The surface this binder covers is a run of loops at the N-terminal end of a pentapeptide repeat-containing protein from Cyanophyceae. It offers exposed backbone, a few hydrophobic side chains and several charged ones, and the binder is a helical miniprotein of 87 residues. Nothing here is measured in a laboratory: the structures are computed, and each outcome is a prediction drawn from them.

The target sequence is: MADLSRANLSGANFRRADVSDVILCEANLNKADLRGVNLRANLFGANLSEANLSGADLSTADIREVNLSGANLENIKWDDETRWPDPTEVAKAKNIPEALKQQLGIIDTSPARG

The starting binder sequence is: DSFYDNPFVKAMAKAYNVLKGAESAKEIEKLLGVEGDPKKKKAVKELIKLAREMSPKDFVLYFMYGEDSEENVIKINLLLKLMKKLQ

Computed backbone of the complex, before any changes:
Amino acid sequence: MADLSRANLSGANFRRADVSDVILCEANLNKADLRGVNLRANLFGANLSEANLSGADLSTADIREVNLSGANLENIKWDDETRWPDPTEVAKAKNIPEALKQQLGIIDTSPARG
Amino acid sequence: DSFYDNPFVKAMAKAYNVLKGAESAKEIEKLLGVEGDPKKKKAVKELIKLAREMSPKDFVLYFMYGEDSEENVIKINLLLKLMKKLQ
């Protein structure tokens, strides 16, 4: 198991990489390309702001305390073992799957649709 | 130099040194358990060649920020596997 805690990976391209069982606690993955990545990993406290996670597999991942501001969550996979940050932090992401919003109690408060 | 203080860079530098110092591709293929996979065997040979041709810094930057071709995805995954075995 590789320990990459606090690694600076800002802007790195890991599309379709397998980082399963890697420790990425507090790693900086700001703006990283993580499309289709196997992210079944320990990411506690990592910075994923503005990262592209489209199609990533977050099953069993520990993403508590992760910064998800502006991250793209389109088509992510997750399971009941995935550890999520506070729902208010998840709500800062883009393209959040509807099933995930319902699971975490994230409410769309837009009052009018015209 | 903050580049070399990065844990990912340190782990990649270990993998780089193993690849650069390998006596044969077969040594690395056995270590990674890829003897039966022609695409992965070819990628091992190419990784060894790249490690011998490039500085450690250029090698790391190539895989962090380089093209995301199918061939490079295979190489990145082999590098991650090697990093896991060296830790």

At the outset, the binder's first helix and the loop before it lie against the target around Leu4 to Leu9, helix 4 meets Leu9 to Asn13, and helix 5 follows Arg16 to Ser20. Each candidate is made from the best design so far, the incumbent, and compared with it. Changes are always to the binder and are kept only if the candidate comes out ahead.

What happens on changing Glu46 to Lys, at a position in helix 3 with no steady hold on the target? Predicted binding stays about the same, and the starting design remains the incumbent. Lysine makes no lasting contact either, so the reversed charge is probably too remote to matter.

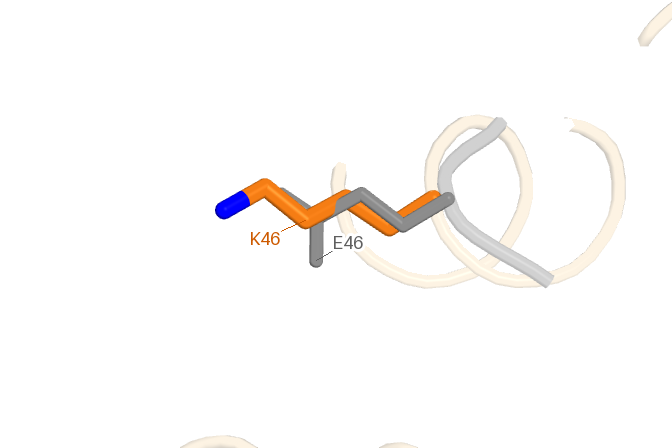
Glu46 to Lys, with the old side chain gray and the new one orange; target residues, blue in these close-ups, are too distant to appear here. These views use one predicted model apiece and draw its polar contacts as dashes; the text counts only contacts that most of the models share.

How does the design respond to changing Ser55 to Glu, in a loop away from the interface? This candidate is expected to be a weaker binder and is dropped. Glutamate does not engage the target, so the contacts leave the loss unexplained.

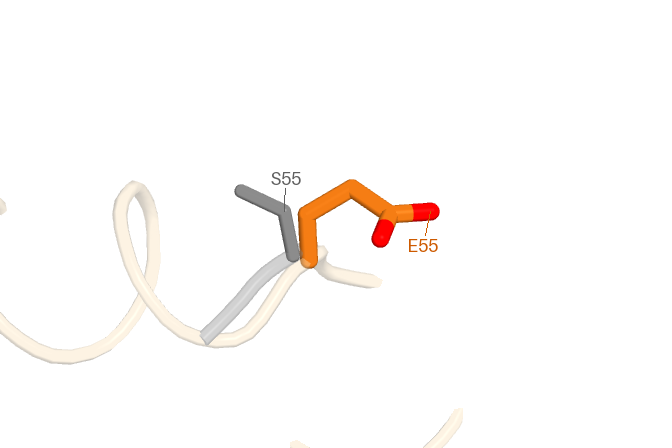
Ser55 to Glu, with no target residue near enough to draw.

What about Asn6 to Asp together with Asn17 to Glu? Loop residue Asn6 rests on target Asn8 and hydrogen-bonds to its backbone, while Asn17 in helix 1 has no target partner. The pair is predicted to boost binding, and both changes enter the incumbent. Asp6 keeps the backbone bond and settles against target Ala7, and binder Lys84 gains a bond to the backbone of target Asp18. A carboxylate may accept a backbone hydrogen bond better than an amide does. Glu17 makes no steady contact, but it too alters the binder's charge, so neither change can take sole credit.

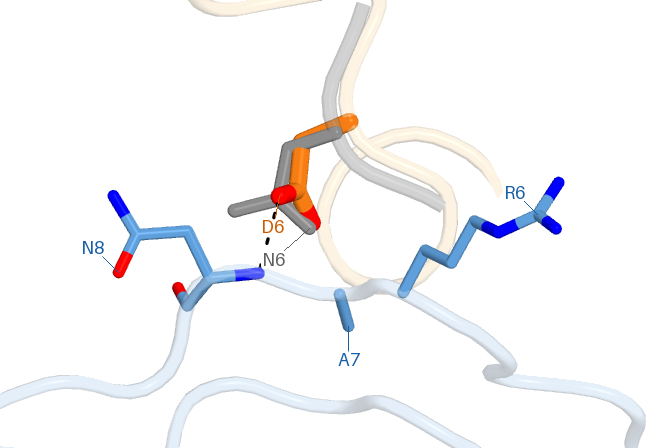
Asn6 to Asp beside target Arg6, Ala7 and Asn8.

What comes of pairing Ser69 to Tyr with Leu80 to Ile? Ser69 is a loop residue free of the target, and Leu80 in helix 5 only grazes target Ala17, Asp18 and Val19. Expected binding is essentially unchanged, so neither is kept. Tyr69 finds no partner and Ile80 grazes the same residues, as suits a conservative swap. Binder Gly66 and Asp68 gain backbone hydrogen bonds without evident benefit.

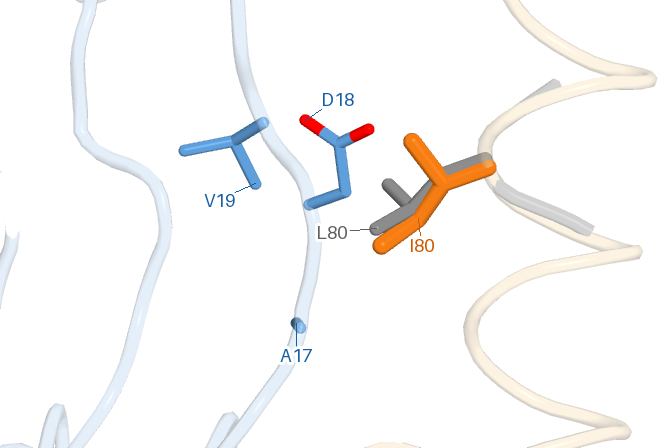
Leu80 to Ile near target Ala17, Asp18 and Val19.

How do Phe63 to Tyr and Val73 to Trp fare together? Phe63 in helix 4 brushes target Asn13, and Val73 in helix 5 leans on target Arg16. The changes are predicted to diminish binding greatly. Tyr63 reaches target Phe14 and Trp73 spans Arg15 and Arg16, but binder Tyr65 comes off target Gly11 and Ala12. Extra bulk at either site may disturb the neighbouring fit.

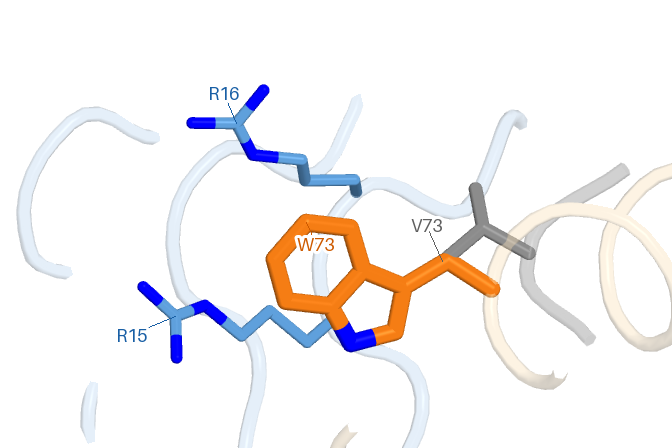
Val73 to Trp with target Arg15 and Arg16.

What follows from changing Met64 to Trp? This helix 4 residue sits against target Leu9, and its backbone hydrogen-bonds to that of target Asn13. The candidate is expected to be a much weaker binder. Trp64 keeps those contacts, adds target Asn8 and Ala12, and bonds to the backbone of Ser10. Meanwhile binder Tyr65 loses its own bond to Ser10 and its seat on Gly11 and Ala12. In this design, the indole ring seems to win its contacts by displacing its neighbour.

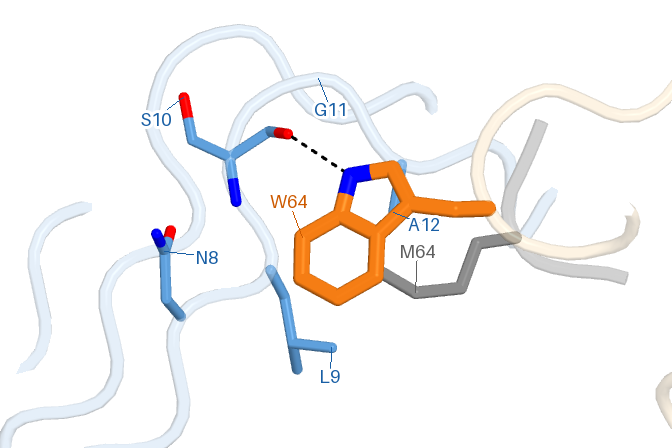
Met64 to Trp among target Asn8, Leu9, Ser10, Gly11 and Ala12.

What is the effect of changing Ser69 to Glu, where the loop serine has no regular target partner? Predicted binding holds level, and the incumbent stays. Glutamate also remains unengaged, which probably explains the indifference, although binder Gly66 and Asp68 pick up hydrogen bonds to target Asn13.

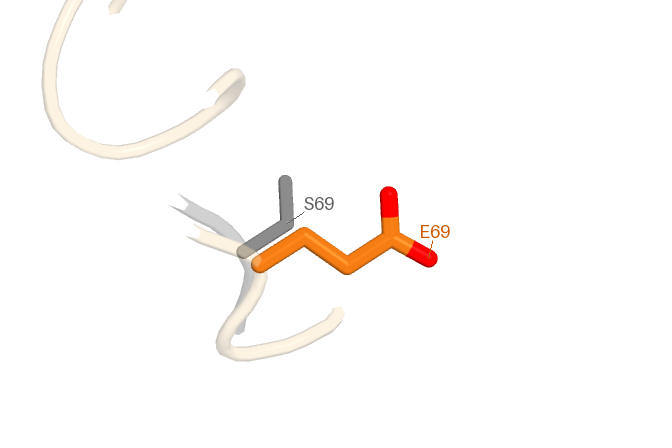
Ser69 to Glu, with no target residue in drawing range.

What happens on changing Asp6 to Glu, given that the aspartate touches target Ala7 and bonds to the backbone of Asn8? The added methylene is predicted to diminish binding sharply. Glu6 still makes the bond but lies on Asn8 instead of Ala7. Since the charge is the same, length is the likely problem: a longer, more flexible arm may hold this geometry less well.

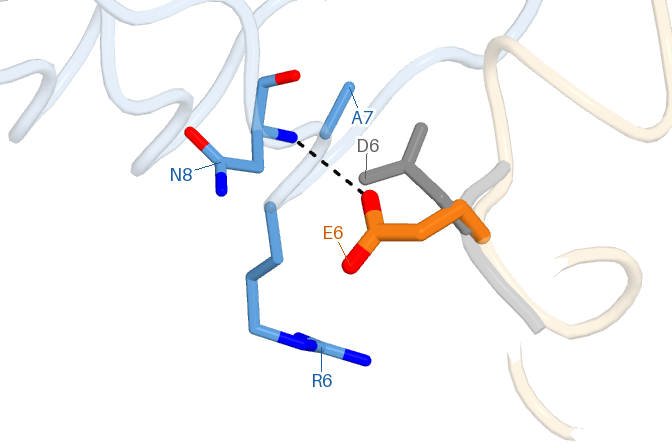
Asp6 to Glu beside target Arg6, Ala7 and Asn8.

How does helix 1 take Pro7 to Lys combined with Phe8 to Leu? Pro7 lies on target Leu4 and Ala7, and Phe8 on target Leu9 and Phe14. The result is expected to be a far weaker binder. Lys7 adds a salt bridge to target Asp3 and hydrogen bonds to Ser5, but Leu8 no longer reaches Phe14, binder Asp6 loses both its contacts, and binder Met83 leaves target Leu4. The new polar links apparently cannot replace what the rigid proline, the aromatic ring or both provide.

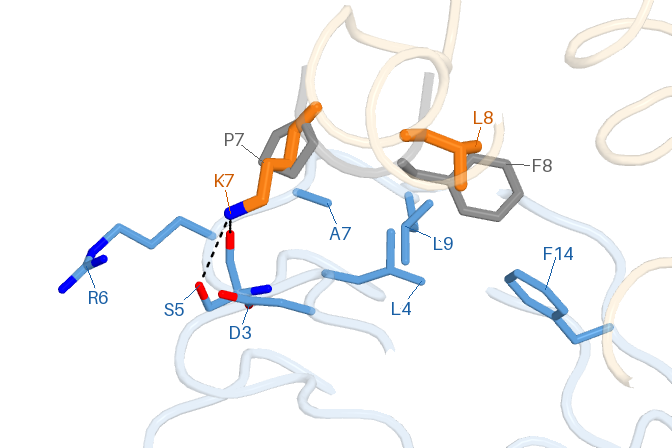
Pro7 to Lys and Phe8 to Leu, with target residues including Asp3, Leu4, Ser5, Leu9 and Phe14.

What do Asp68 to Tyr and Asn77 to His do together? Loop residue Asp68 forms salt bridges with target Arg15 and Arg35, though it lies near the like charge of Asp33. Asn77 in helix 5 rests on target Ala17 and bonds to the backbone of Arg16 and Asp18. These changes are predicted to diminish binding severely. Tyr68 stays against Arg15 and hydrogen-bonds to Arg16 but cannot form salt bridges, while His77 merely skims Asp18. Either loss could account for the decline.

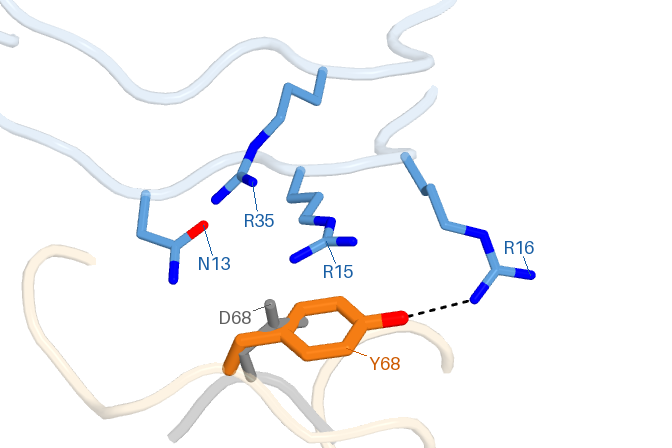
Asp68 to Tyr with target Asn13, Arg15, Arg16 and Arg35.

And if the only change is Asn77 to Asp, replacing the amide that bonds to the backbone of target Arg16 and Asp18? A much weaker binder is expected. Asp77 retains only the bond to Asp18 and brings a negative charge close to that acidic residue. Asparagine can both donate and accept hydrogen bonds, whereas aspartate only accepts, so a missing donor and repulsion probably both contribute.

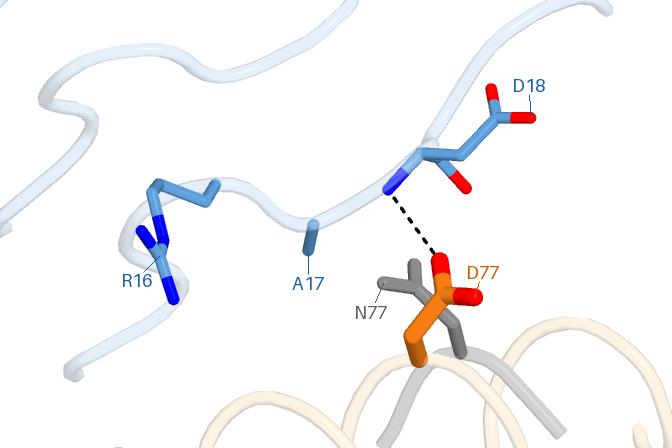
Asn77 to Asp facing target Arg16, Ala17 and Asp18.

What results from changing Ile76 to Lys, where the helix 5 isoleucine lightly touches target Asn13, Phe14 and Ala17? This candidate is expected to be a stronger binder and becomes the incumbent. Lys76 hydrogen-bonds to the backbone of Asn13, binder Gly66 also bonds to that residue, and binder Lys84 settles on target Val19. The long, amine-tipped side chain seems to turn a loose approach into a specific contact.

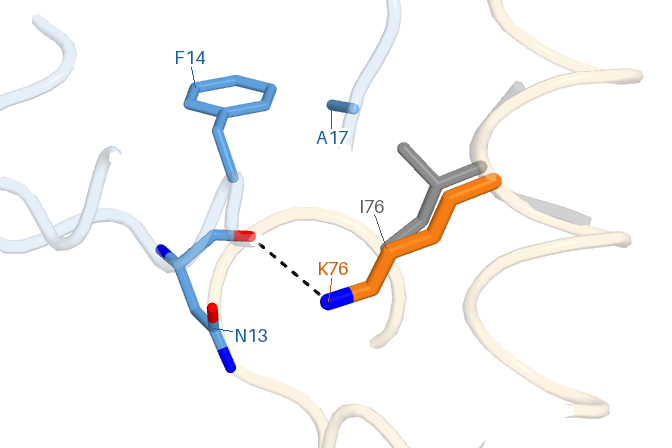
Ile76 to Lys with target Asn13, Phe14 and Ala17.

Where do Met64 to Asn and Glu70 to Gln lead? Met64 still lies against target Leu9, and Glu70 in helix 5 just reaches target Arg16. Together the changes are predicted to diminish binding by a wide margin. Asn64 preserves the backbone bond to target Asn13 but gives up Leu9, while Gln70 remains marginal. Lost hydrophobic contact is a plausible cause, although removing a negative charge near Arg16 may also count.

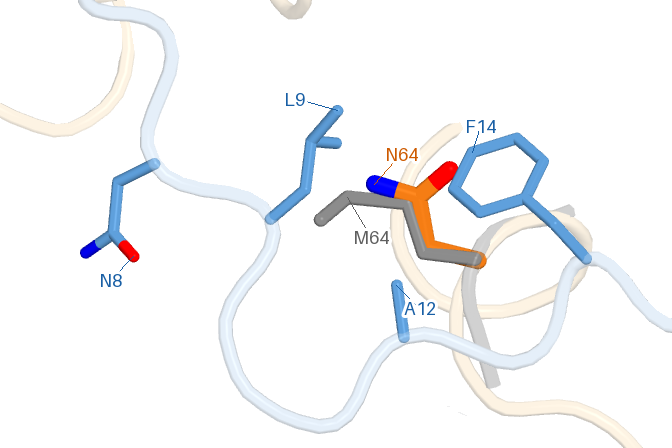
Met64 to Asn near target Asn8, Leu9, Ala12 and Phe14.

How does changing Asp6 to Ser play out, at the contact with target Ala7 and the Asn8 backbone? The serine version is expected to be a far weaker binder. Its modelled placement on the target is too uncertain for contacts to be read. Serine is shorter and uncharged, so it may be unable to stand in for the carboxylate.

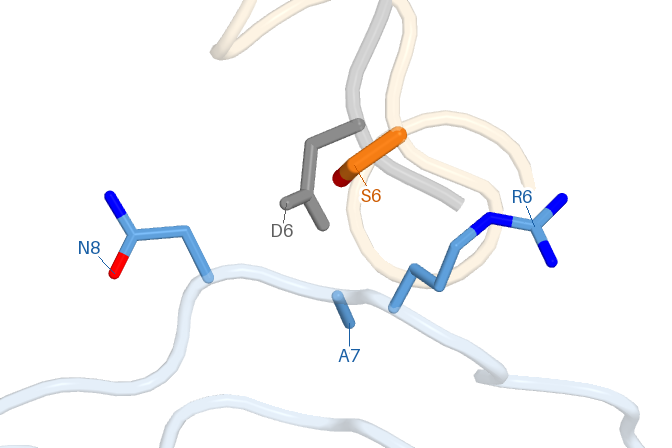
Asp6 to Ser with target Arg6, Ala7 and Asn8.

What comes of combining Met64 to Tyr with Lys84 to Leu? Met64 rests on target Leu9, while Lys84 in helix 5 forms a salt bridge with target Asp18, bonds to the backbone of Asp18 and Ser20, and lies along Val19 and Val22. The combination is predicted to diminish binding steeply. Tyr64 trades Leu9 for target Phe14, Leu84 touches only target Ala2, and binder Tyr65 and Gly66 each lose a hydrogen bond. Giving up the lysine's polar network is a likely cost, but the tyrosine's share cannot be separated.

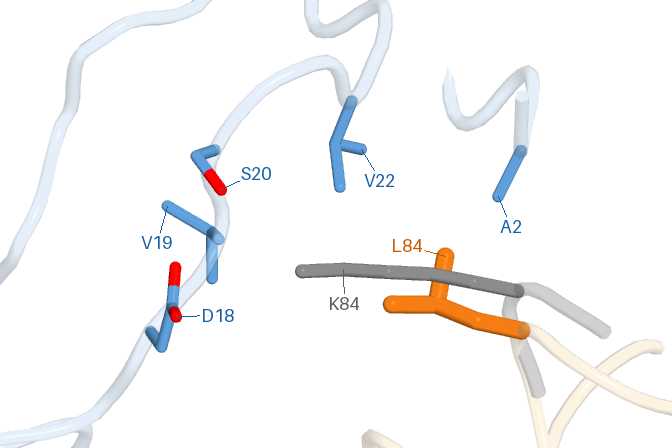
Lys84 to Leu with target Ala2, Asp18, Val19, Ser20 and Val22.

What does changing Ser55 to Glu do in the present incumbent, where that loop still stands clear of the target? This time predicted binding is about the same, and the change is not kept. Glutamate again has no partner, so its earlier penalty looks less like a general rule for this position.

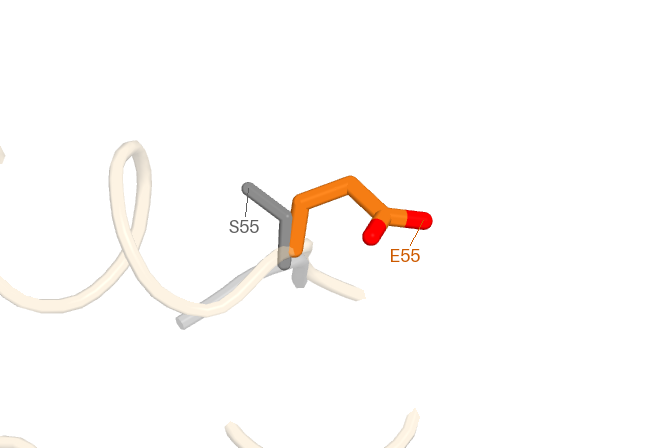
Ser55 to Glu, with no target residue close enough to show.

What of changing Leu80 to His, at the light contact with target Ala17, Asp18 and Val19? Histidine is predicted to diminish binding drastically. No reliable arrangement of the complex emerges, so any explanation is tentative. Given that isoleucine is tolerated in an earlier pair, the site may suit an aliphatic side chain better than a polar ring.

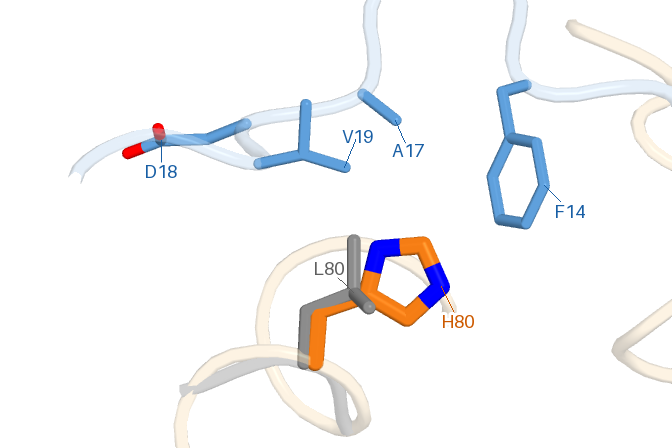
Leu80 to His, laid onto the earlier design's pose, with target Phe14, Ala17, Asp18 and Val19.

How does Phe8 to Leu fare alone, replacing the ring that lies on target Leu9 and Phe14? The candidate is expected to be a weaker binder. Leu8 holds only Leu9, and binder Met64, Tyr65 and Met83 each lose a contact, suggesting that the ring helps seat the surrounding interface. The larger loss when Pro7 also changes hints that the proline matters too, though the incumbents differ.

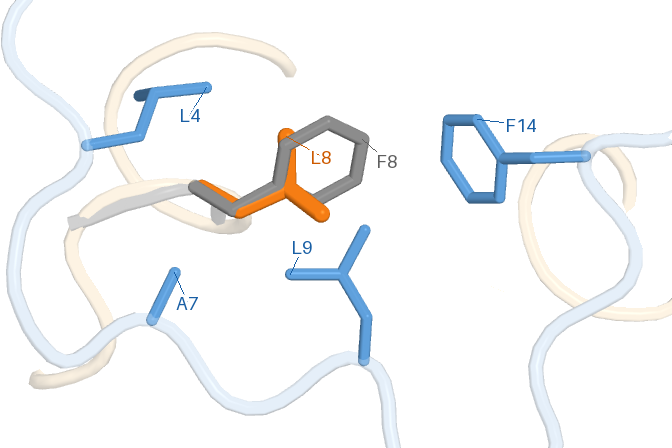
Phe8 to Leu with target Leu4, Ala7, Leu9 and Phe14.

What does changing Met64 to Trp do in the present incumbent, where the methionine lies on target Leu9 and shares a backbone bond with Asn13? Here it is predicted to boost binding, and the change is kept. Trp64 holds the backbone bond and now lies on target Phe14, while binder Tyr65 stays on target Gly11 and Ala12 and moves its hydrogen bond from Ser10 to Asn8. Binder Phe8 also reaches target Leu4, and binder Leu80 settles on target Ala17. Only Lys76 distinguishes this design from the earlier tryptophan candidate, so replacing Ile76 may free room near Phe14 for the ring to sit without displacing Tyr65.

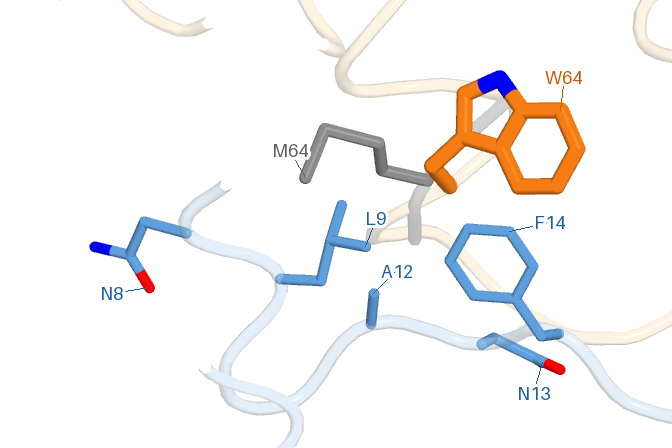
Met64 to Trp with target Asn8, Leu9, Ala12, Asn13 and Phe14.

That candidate is the best design overall. It carries Asn6 to Asp, Asn17 to Glu, Met64 to Trp and Ile76 to Lys, and it is expected to be a far stronger binder than the starting design, with a confidently modelled interface.

The final binder sequence is: DSFYDDPFVKAMAKAYEVLKGAESAKEIEKLLGVEGDPKKKKAVKELIKLAREMSPKDFVLYFWYGEDSEENVIKKNLLLKLMKKLQ

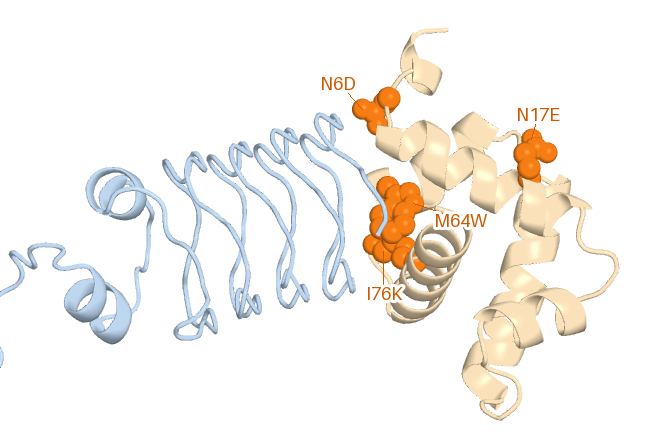
The whole final complex, with the target pale blue, the binder pale orange and the side chains that differ from the start as orange spheres.

Against this target, the predictions favor a binder that hydrogen-bonds to the exposed loop backbone with side chains of suitable reach. That means aspartate at position 6 for target Asn8, lysine at 76 for Asn13, asparagine at 77 for Arg16 and Asp18, and lysine at 84 for Asp18 and Ser20. They also favor covering target Leu4, Leu9 and Phe14 with binder Pro7, Phe8, Met83 and a large nonpolar residue at 64, where tryptophan helps only alongside Lys76. Binder Tyr65 lies on target Gly11 and Ala12, and acidic residues at 68 and 70 pair with target Arg15 and Arg16, though none of these three is tested alone.

The predictions disfavor glutamate or serine at position 6, leucine in place of the ring at 8, a negative charge at 77, a polar ring at 80, and bulk that unseats Tyr65. A new contact seems worth having only when the important ones around it survive.